Engineer: Which surface of the target does this binder cover?

Analyst: A mostly helical face, rich in glutamate, on a DUF2277 domain-containing protein from Ilumatobacter sp. Every structure and binding verdict here is a prediction from a modelled interface, not a measurement.

Engineer: The binder is an antibody Fv with heavy (HC) and light (LC) chains, each numbered sequentially.

The target is: MCRNITTLRGLEPAATDEEIEAGARQYVRKITGVQKTSAATEEAFERAVAEITEITTRVIGELPPRKQPPRTEPPLRRLARR

The starting binder is: VH: QVQLVQSGAEVKKPGSSVKVSCKASGGSFSSYTISWVRQAPGQGLEWMGWIITNIGLTNYAQKFQGRVIITADESSNTAYMELNSLKSEDTAVYYCAKRAVYFRDGGGSYSAYALDIWGQGTMVTVSS VL: DIVLTQTPLSLPVSLGDQASISCRSSQSLLLSDGKARLHWYLQKPGQSPKLLIYKESNRFSGVPDRFSGSGSGTDFTLKISRVEAEDLGVYFCSQVLTTSRYTFGAGTKLELK

Folding the sequences together gives this model.
Amino acid sequence: MCRNITTLRGLEPAATDEEIEAGARQYVRKITGVQKTSAATEEAFERAVAEITEITTRVIGELPPRKQPPRTEPPLRRLARR
Amino acid sequence: QVQLVQSGAEVKKPGSSVKVSCKASGGSFSSYTISWVRQAPGQGLEWMGWIITNIGLTNYAQKFQGRVIITADESSNTAYMELNSLKSEDTAVYYCAKRAVYFRDGGGSYSAYALDIWGQGTMVTVSS
Amino acid sequence: DIVLTQTPLSLPVSLGDQASISCRSSQSLLLSDGKARLHWYLQKPGQSPKLLIYKESNRFSGVPDRFSGSGSGTDFTLKISRVEAEDLGVYFCSQVLTTSRYTFGAGTKLELK
Repeated sequence: MCRNITTLRGLEPAATDEEIEAGARQYVRKITGVQKTSAATEEAFERAVAEITEITTRVIGELPPRKQPPRTEPPLRRLARR
Repeated sequence: QVQLVQSGAEVKKPGSSVKVSCKASGGSFSSYTISWVRQAPGQGLEWMGWIITNIGLTNYAQKFQGRVIITADESSNTAYMELNSLKSEDTAVYYCAKRAVYFRDGGGSYSAYALDIWGQGTMVTVSS
Repeated sequence: DIVLTQTPLSLPVSLGDQASISCRSSQSLLLSDGKARLHWYLQKPGQSPKLLIYKESNRFSGVPDRFSGSGSGTDFTLKISRVEAEDLGVYFCSQVLTTSRYTFGAGTKLELK
């Protein structure tokens, strides 16, 4: 499922750029149907991931701080601890 | 301020493994992404992979997939890179480096994954 | 993969000269914020690399203003307006469009004539 698309704003410790990129990559995979890039798709795919990452990072930084942290930890943070 | 101190030089035989350590001080290790980059004698820089220290998520360059294992131990503020099945071509200086601090501001101080603090390097020599 | 081609491979200079180092990317590194994801590092003799310029033109903390970066999405230049002895070493360009791949140019050695 979309394990990388999760609430990142207000996390402790703060979300890393790599976590934001992972969400962007999952979104682009879902929308384009490209699961594994080829020579023909790689440039457009990776550019889309990079652009969405940049925009998302900026929005998270520009929004007001959360008053309370997200209720649950991102699934990938839980799974990496196992 | 932030420093990365690596383990000492190693001499290895082909087919063996090496594990290089990278100890952080002067900052919050749990908030770092640590990359490993190597440099063969007289050559350029080659990225091997990274780890997000607090969650253990890794990503490896395709060339090293299956041979490299990057780990982190938060209790000792230390990251490790293990390279298996060593060949003479693996003779290089191995660096750890952390991702540049990401700053949110209106002016775009976001560093775009640049590597700002580097360890001193660890020479690994693979010879018969 | 994105290939970075640096020229020249060796650049002999006298102290006080202006120096120019080129890096060409096989793909555009420019994103919608108007900045390319191209970084510059200096490796002085016997030392590890150090970050000089990030995102094409931003000087990293402590880097003198005699260093400047510019580019056009695929063609990038690092300029040193007046070379000092501490500037000698190997300069690498680097790209990280996404963290799935980091690549480096082969390096340009700035050395005394």

Where do they meet?

Analyst: HC loops surround target Asp17 and Glu18 and reach Thr57, Gly61 and Arg77. LC loops lie along the target helix from Glu42 to Glu54 and also touch Glu21. This design is our first incumbent, the best so far.

Engineer: If it acquires LC Leu29Val + Arg37Tyr, which way does binding move?

Analyst: Sharply downward, most likely. In CDR-L1, Leu29 only grazes target Arg47, and Arg37 grazes Glu54. The variant has no reliable pose, so contacts cannot show whether altered loop shape or lost positive charge is responsible.

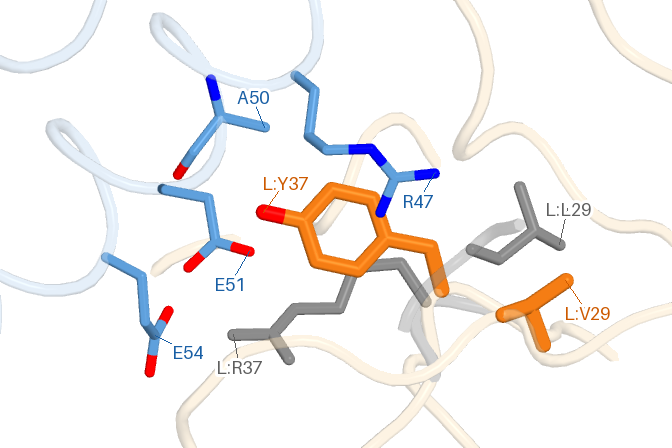
LC Leu29Val + Arg37Tyr near target Arg47 and Glu54, with old side chains gray, new ones orange and target residues blue. Here and below, any dashes link polar atoms that lie close in one sampled model; the description keeps to bonds found in a majority of the models.

Engineer: Does HC Asn54His impair binding?

Analyst: No, it improves predicted binding and becomes the incumbent. In CDR-H2, asparagine hardly reaches target Pro13 and Arg77, whereas histidine packs against both and hydrogen-bonds to Arg77. Its larger, polar ring plausibly fills the gap between them. HC Arg104 also trades packing on target Gly61 for a salt bridge with Asp17.

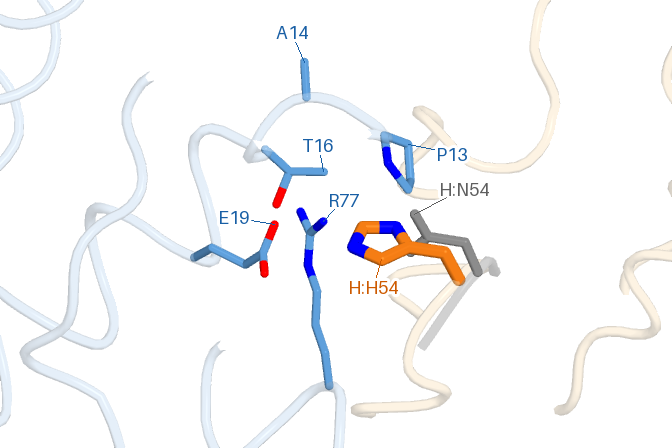
HC Asn54His with target Pro13, Glu19 and Arg77.

Engineer: Does HC Ile52His + Ser109Gln lose or gain affinity?

Analyst: It loses predicted affinity. His52 keeps isoleucine's packing on target Glu18 and adds Thr16, while Gln109 in CDR-H3 gives up serine's faint touch on Glu54. HC His54 loses Arg77, and HC Thr33 stops packing on Glu18. A ring at 52 may unsettle its neighbours, though neither change is isolated.

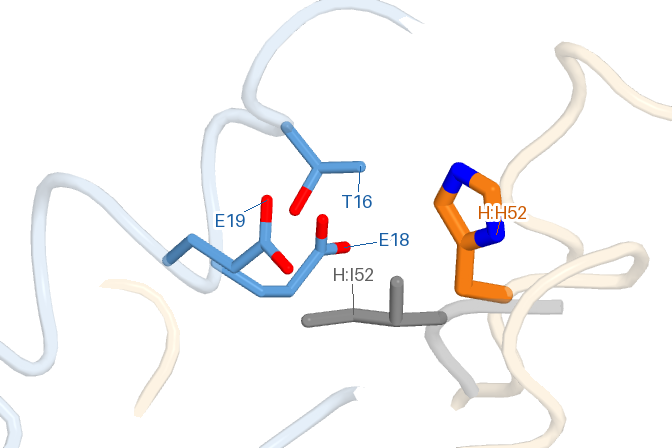
HC Ile52His with target Thr16, Glu18 and Glu19.

Engineer: Where would HC His54Asn + LC Thr99Ile take binding?

Analyst: Downward, most likely. Restoring asparagine surrenders the hold on target Pro13 and Arg77. In CDR-L3, isoleucine keeps the backbone hydrogen bond to target Glu21, but lacks threonine's hydroxyl for a side-chain bond and no longer packs on Glu18. Both changes could contribute.

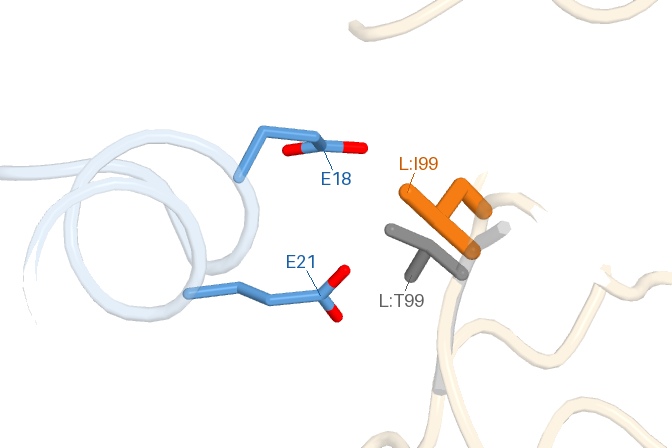
LC Thr99Ile with target Glu18 and Glu21.

Engineer: Is binding impaired by HC Leu57Lys + Tyr113Asn?

Analyst: No, the prediction improves, and both join the incumbent. Position 57 in CDR-H2 skims target Leu76 before and after. In CDR-H3, Tyr113 packs on target Asp17 and Glu18 and hydrogen-bonds to Glu21 and the Asp17 backbone, while asparagine merely brushes Asp17. The contacts do not explain the gain, although lysine's charge may suit this acidic target.

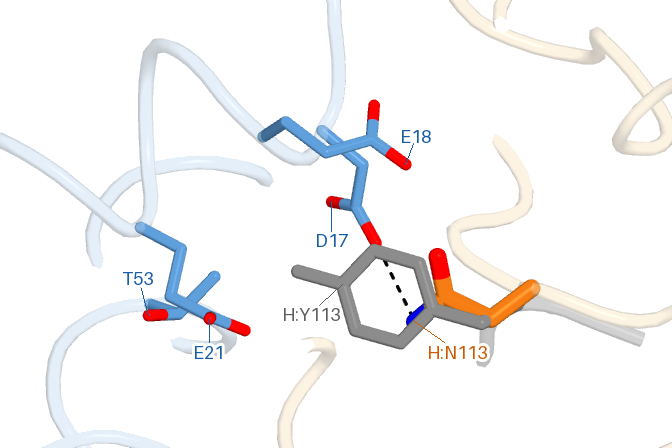
HC Tyr113Asn with target Asp17, Glu18 and Glu21.

Engineer: Does affinity rise or fall with HC Gly106Val + LC Leu31Pro?

Analyst: It is predicted to fall steeply. Gly106 in CDR-H3 makes a backbone hydrogen bond with target Gly61, and Leu31 in CDR-L1 rests against Ala50 and Glu51. No dependable pose emerges for the variant. Valine and proline both restrict the backbone, so either could distort its loop.

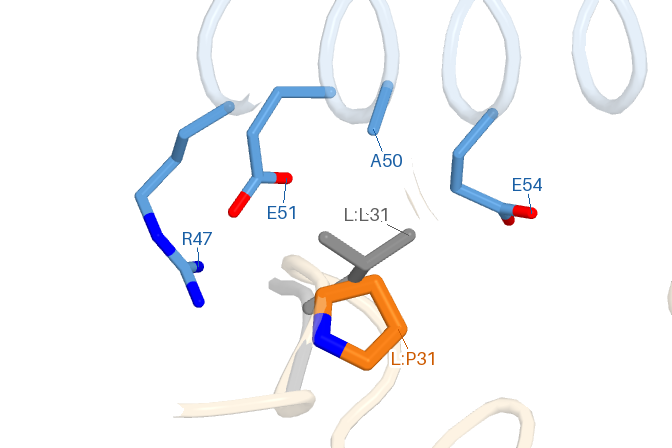
LC Leu31Pro, laid onto the earlier design's pose, with target Arg47, Ala50, Glu51 and Glu54.

Engineer: Suppose the incumbent takes HC Asp105Ser. Which way does binding go?

Analyst: Probably nowhere, so the incumbent stays. This CDR-H3 aspartate packs against target Pro65, while serine makes only glancing contacts from Ile60 to Pro65. HC Arg99 regains a salt bridge with target Asp17. The aspartate seems dispensable.

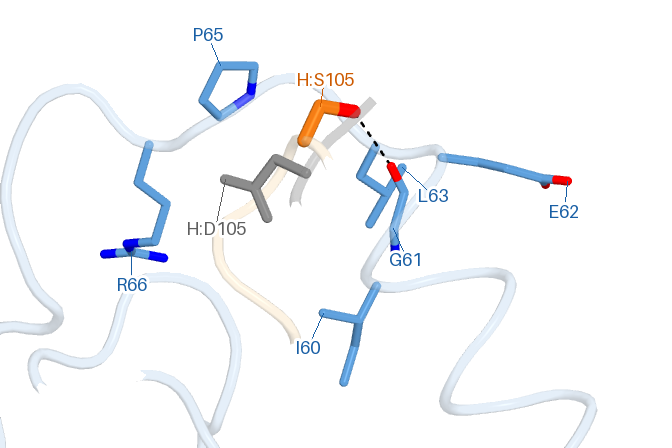
HC Asp105Ser with target Ile60, Gly61, Glu62, Leu63 and Pro65.

Engineer: Does HC Arg99Tyr + LC Gln27Asn hurt binding?

Analyst: Yes, predicted binding is impaired. Arg99 in CDR-H3 packs on target Asp17 and Glu18 and forms a salt bridge with Glu18, but tyrosine keeps only the Glu18 packing. In CDR-L1, the shorter Asn27 swaps packing on target Glu43 for a hydrogen bond. The pairing hides which change matters.

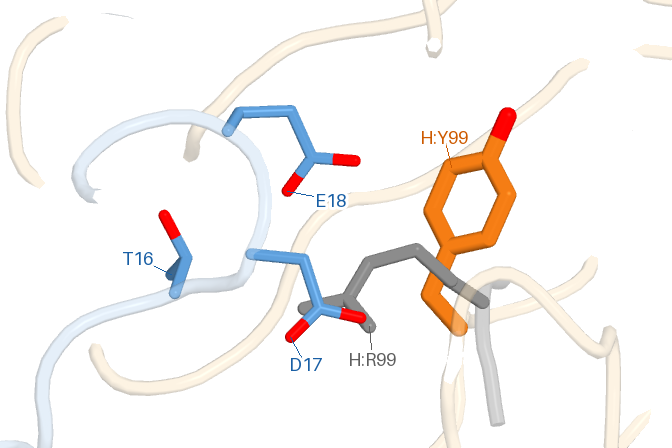
HC Arg99Tyr with target Thr16, Asp17 and Glu18.

Engineer: Is affinity lost or gained with HC Arg99Pro + Asp105Asn?

Analyst: Gained, in the prediction, and both enter the incumbent. Neither new residue has a stable target contact, so the salt bridge to Glu18 and the packing on Pro65 disappear. Proline may steady CDR-H3, and asparagine removes a negative charge, but these are guesses. The missing salt bridge alone seems insufficient to explain the tyrosine design's decline.

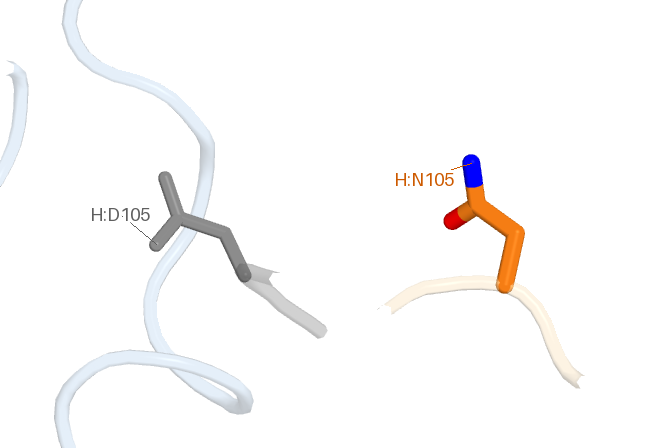
HC Asp105Asn, with the old binder laid onto the new pose and no target residue close enough to draw.

Engineer: If HC Pro99Arg + Asn113Tyr restores the starting residues, where does binding head?

Analyst: Downward, most likely. Arginine forms salt bridges with target Asp17 and Glu18 where proline has no lasting contact. Tyrosine packs on Asp17, as asparagine now does, and adds a hydrogen bond to Glu21. These extra contacts do not explain the decline. Burying bulky polar groups here may cost more than their bonds repay.

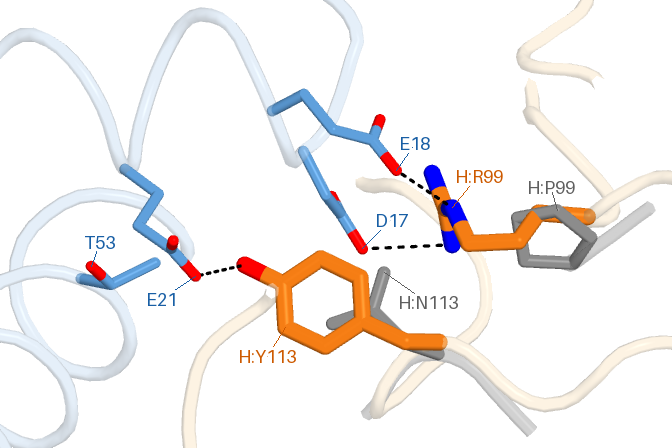
HC Pro99Arg + Asn113Tyr with target Asp17, Glu18 and Glu21.

Engineer: Does LC Gln27Ala + Leu97Asn impair binding?

Analyst: Yes, severely, by prediction. Gln27 lies against target Glu43, and Leu97 in CDR-L3 covers Ala50. The variant cannot be placed with confidence. Alanine shortens the reach, and asparagine puts a polar group beside a methyl, so either may weaken the packing.

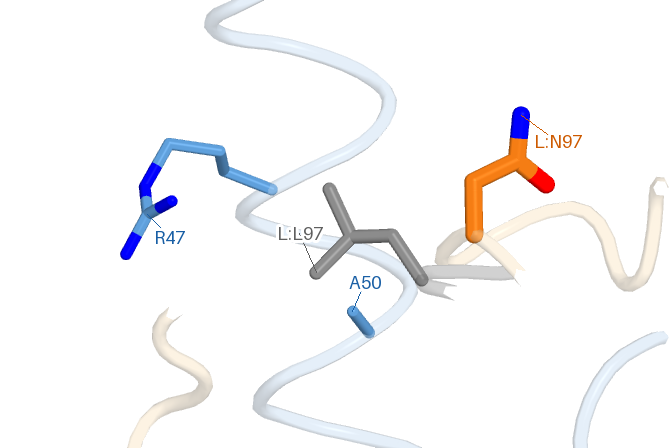
LC Leu97Asn, laid onto the earlier design's pose, with target Arg47 and Ala50.

Engineer: Does LC Thr99Asn alone gain or lose affinity?

Analyst: It loses a great deal of predicted affinity. Asparagine keeps the backbone bond to target Glu21, but loses the side-chain bond and packs on Arg25 instead of Glu18 and Glu21. LC Thr98 also comes away from target Val49 and Ala50. Polarity alone seems inadequate without threonine's compact shape and hydroxyl position.

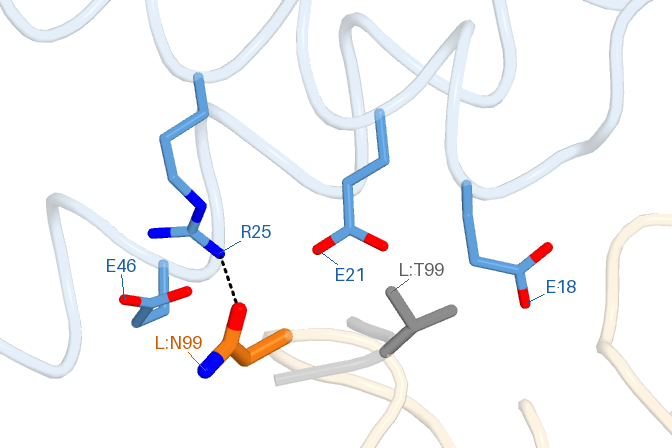
LC Thr99Asn with target Glu18, Glu21, Arg25 and Glu46.

Engineer: Which direction would HC Ser31Arg + LC Gln27Glu push binding?

Analyst: Far downward, most likely. In CDR-H1, serine just grazes target Pro13 and Thr16, while arginine packs on Pro13 and forms a salt bridge with Glu12. Glu27 still packs on target Glu43, but now brings a like charge beside it. Repulsion is a plausible cause, though not an isolated one.

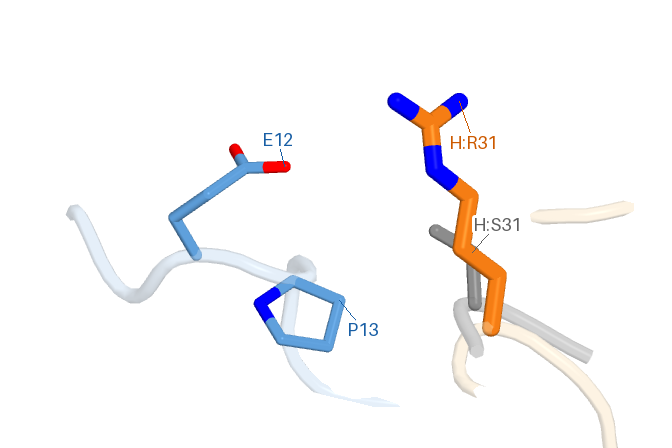
HC Ser31Arg with target Glu12 and Pro13.

Engineer: Does LC Ser28Trp + Thr99Tyr weaken binding?

Analyst: Yes, binding is expected to weaken. Trp28 in CDR-L1 retains serine's backbone bond to target Arg47. Tyr99 keeps threonine's packing and backbone bond and reaches target Asp17, but loses the side-chain bond to Glu21, as isoleucine and asparagine do. LC Ser100 also loses its bond to target Glu46. Either bulky ring could be responsible.

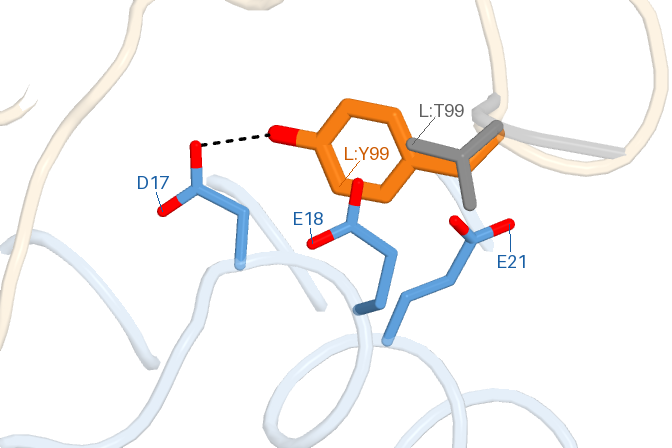
LC Thr99Tyr with target Asp17, Glu18 and Glu21.

Engineer: Does LC Leu31Phe lose or gain against the incumbent?

Analyst: Its predicted affinity drops sharply. Phenylalanine keeps leucine's packing on target Ala50 and Glu51 and extends to Glu54, yet LC Ser100 loses its hydrogen bond to target Glu46. The ring may shift the LC's seating. Together with the proline design, this suggests a site particular about shape.

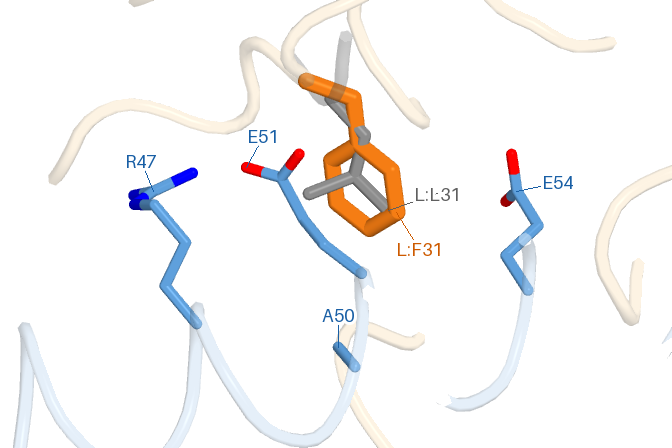
LC Leu31Phe with target Arg47, Ala50, Glu51 and Glu54.

Engineer: With HC Tyr102Ala + LC Ser32Asp, which way does binding move?

Analyst: Steeply downward, most likely. Tyr102 has no persistent target contact in the incumbent, though it may support CDR-H3. Ser32 in CDR-L1 hydrogen-bonds to target Glu51 through both backbone and side chain. Aspartate could repel that glutamate, but with no trustworthy pose the cause stays open.

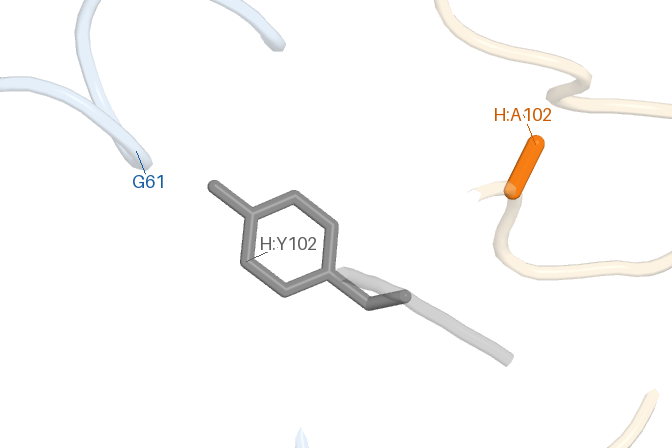
HC Tyr102Ala, laid onto the earlier design's pose, with target Gly61.

Engineer: Does HC Ser30Thr + His54Thr impair binding?

Analyst: Yes, the prediction is worse. Position 30 in CDR-H1 only brushes target Pro13 either way. Thr54 replaces histidine's packing on Pro13 and Arg77 with faint contacts, and HC Ile55 loses target Ala80. Like asparagine, threonine seems too small for the gap, although Thr30 may contribute.

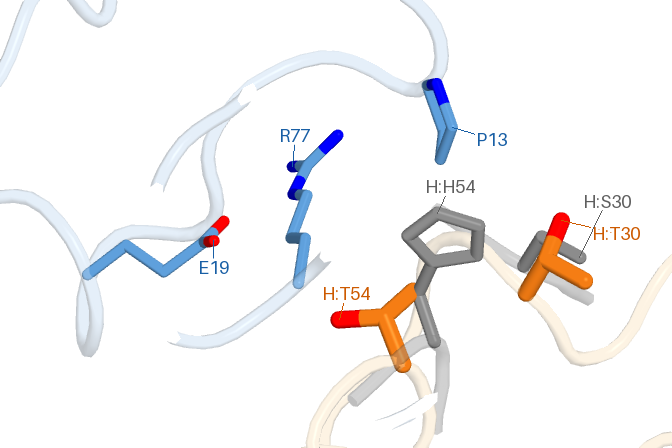
HC Ser30Thr + His54Thr with target Pro13, Glu19 and Arg77.

Engineer: Which design comes out best overall?

Analyst: The one carrying HC Asn54His + Leu57Lys + Arg99Pro + Asp105Asn + Tyr113Asn, with the LC unchanged. Its predicted binding is far better than the start's, and its interface is confidently modelled.

Its sequence is: VH: QVQLVQSGAEVKKPGSSVKVSCKASGGSFSSYTISWVRQAPGQGLEWMGWIITHIGKTNYAQKFQGRVIITADESSNTAYMELNSLKSEDTAVYYCAKPAVYFRNGGGSYSANALDIWGQGTMVTVSS VL: DIVLTQTPLSLPVSLGDQASISCRSSQSLLLSDGKARLHWYLQKPGQSPKLLIYKESNRFSGVPDRFSGSGSGTDFTLKISRVEAEDLGVYFCSQVLTTSRYTFGAGTKLELK

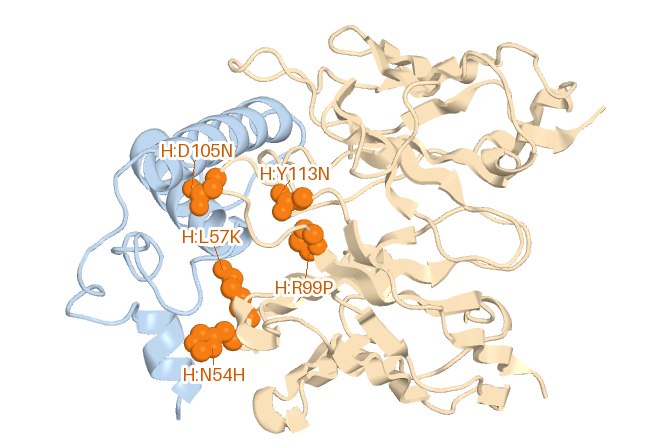
The whole final complex, with the target pale blue, the binder pale orange and side chains that differ from the start as orange spheres.

Engineer: What does this target want from a binder?

Analyst: The predictions favor a closely fitted LC. The clearest cases are Thr99, with its compact hydroxyl against target Glu21, and Leu31, with its aliphatic side chain over Ala50 and Glu51. Paired changes suggest also keeping neutral Gln27 by target Glu43, hydrophobic Leu97 on Ala50 and small, polar Ser32 at Glu51. LC Thr98 and Ser100 offer hydroxyls to target Glu46, and Arg37 pairs with Glu54.

On the HC, they favor a histidine ring at 54 between target Pro13 and Arg77, with Thr33, Trp50 and Ile52 around Glu18. Pro99 and Asn113 together fare better than arginine and tyrosine. Position 105 seems tolerant, and Lys57's own contribution is unresolved.

They argue against new acidic side chains facing the target's glutamates, rings at LC 31 or 99, and choosing a residue just because it adds a salt bridge or touches more of the target.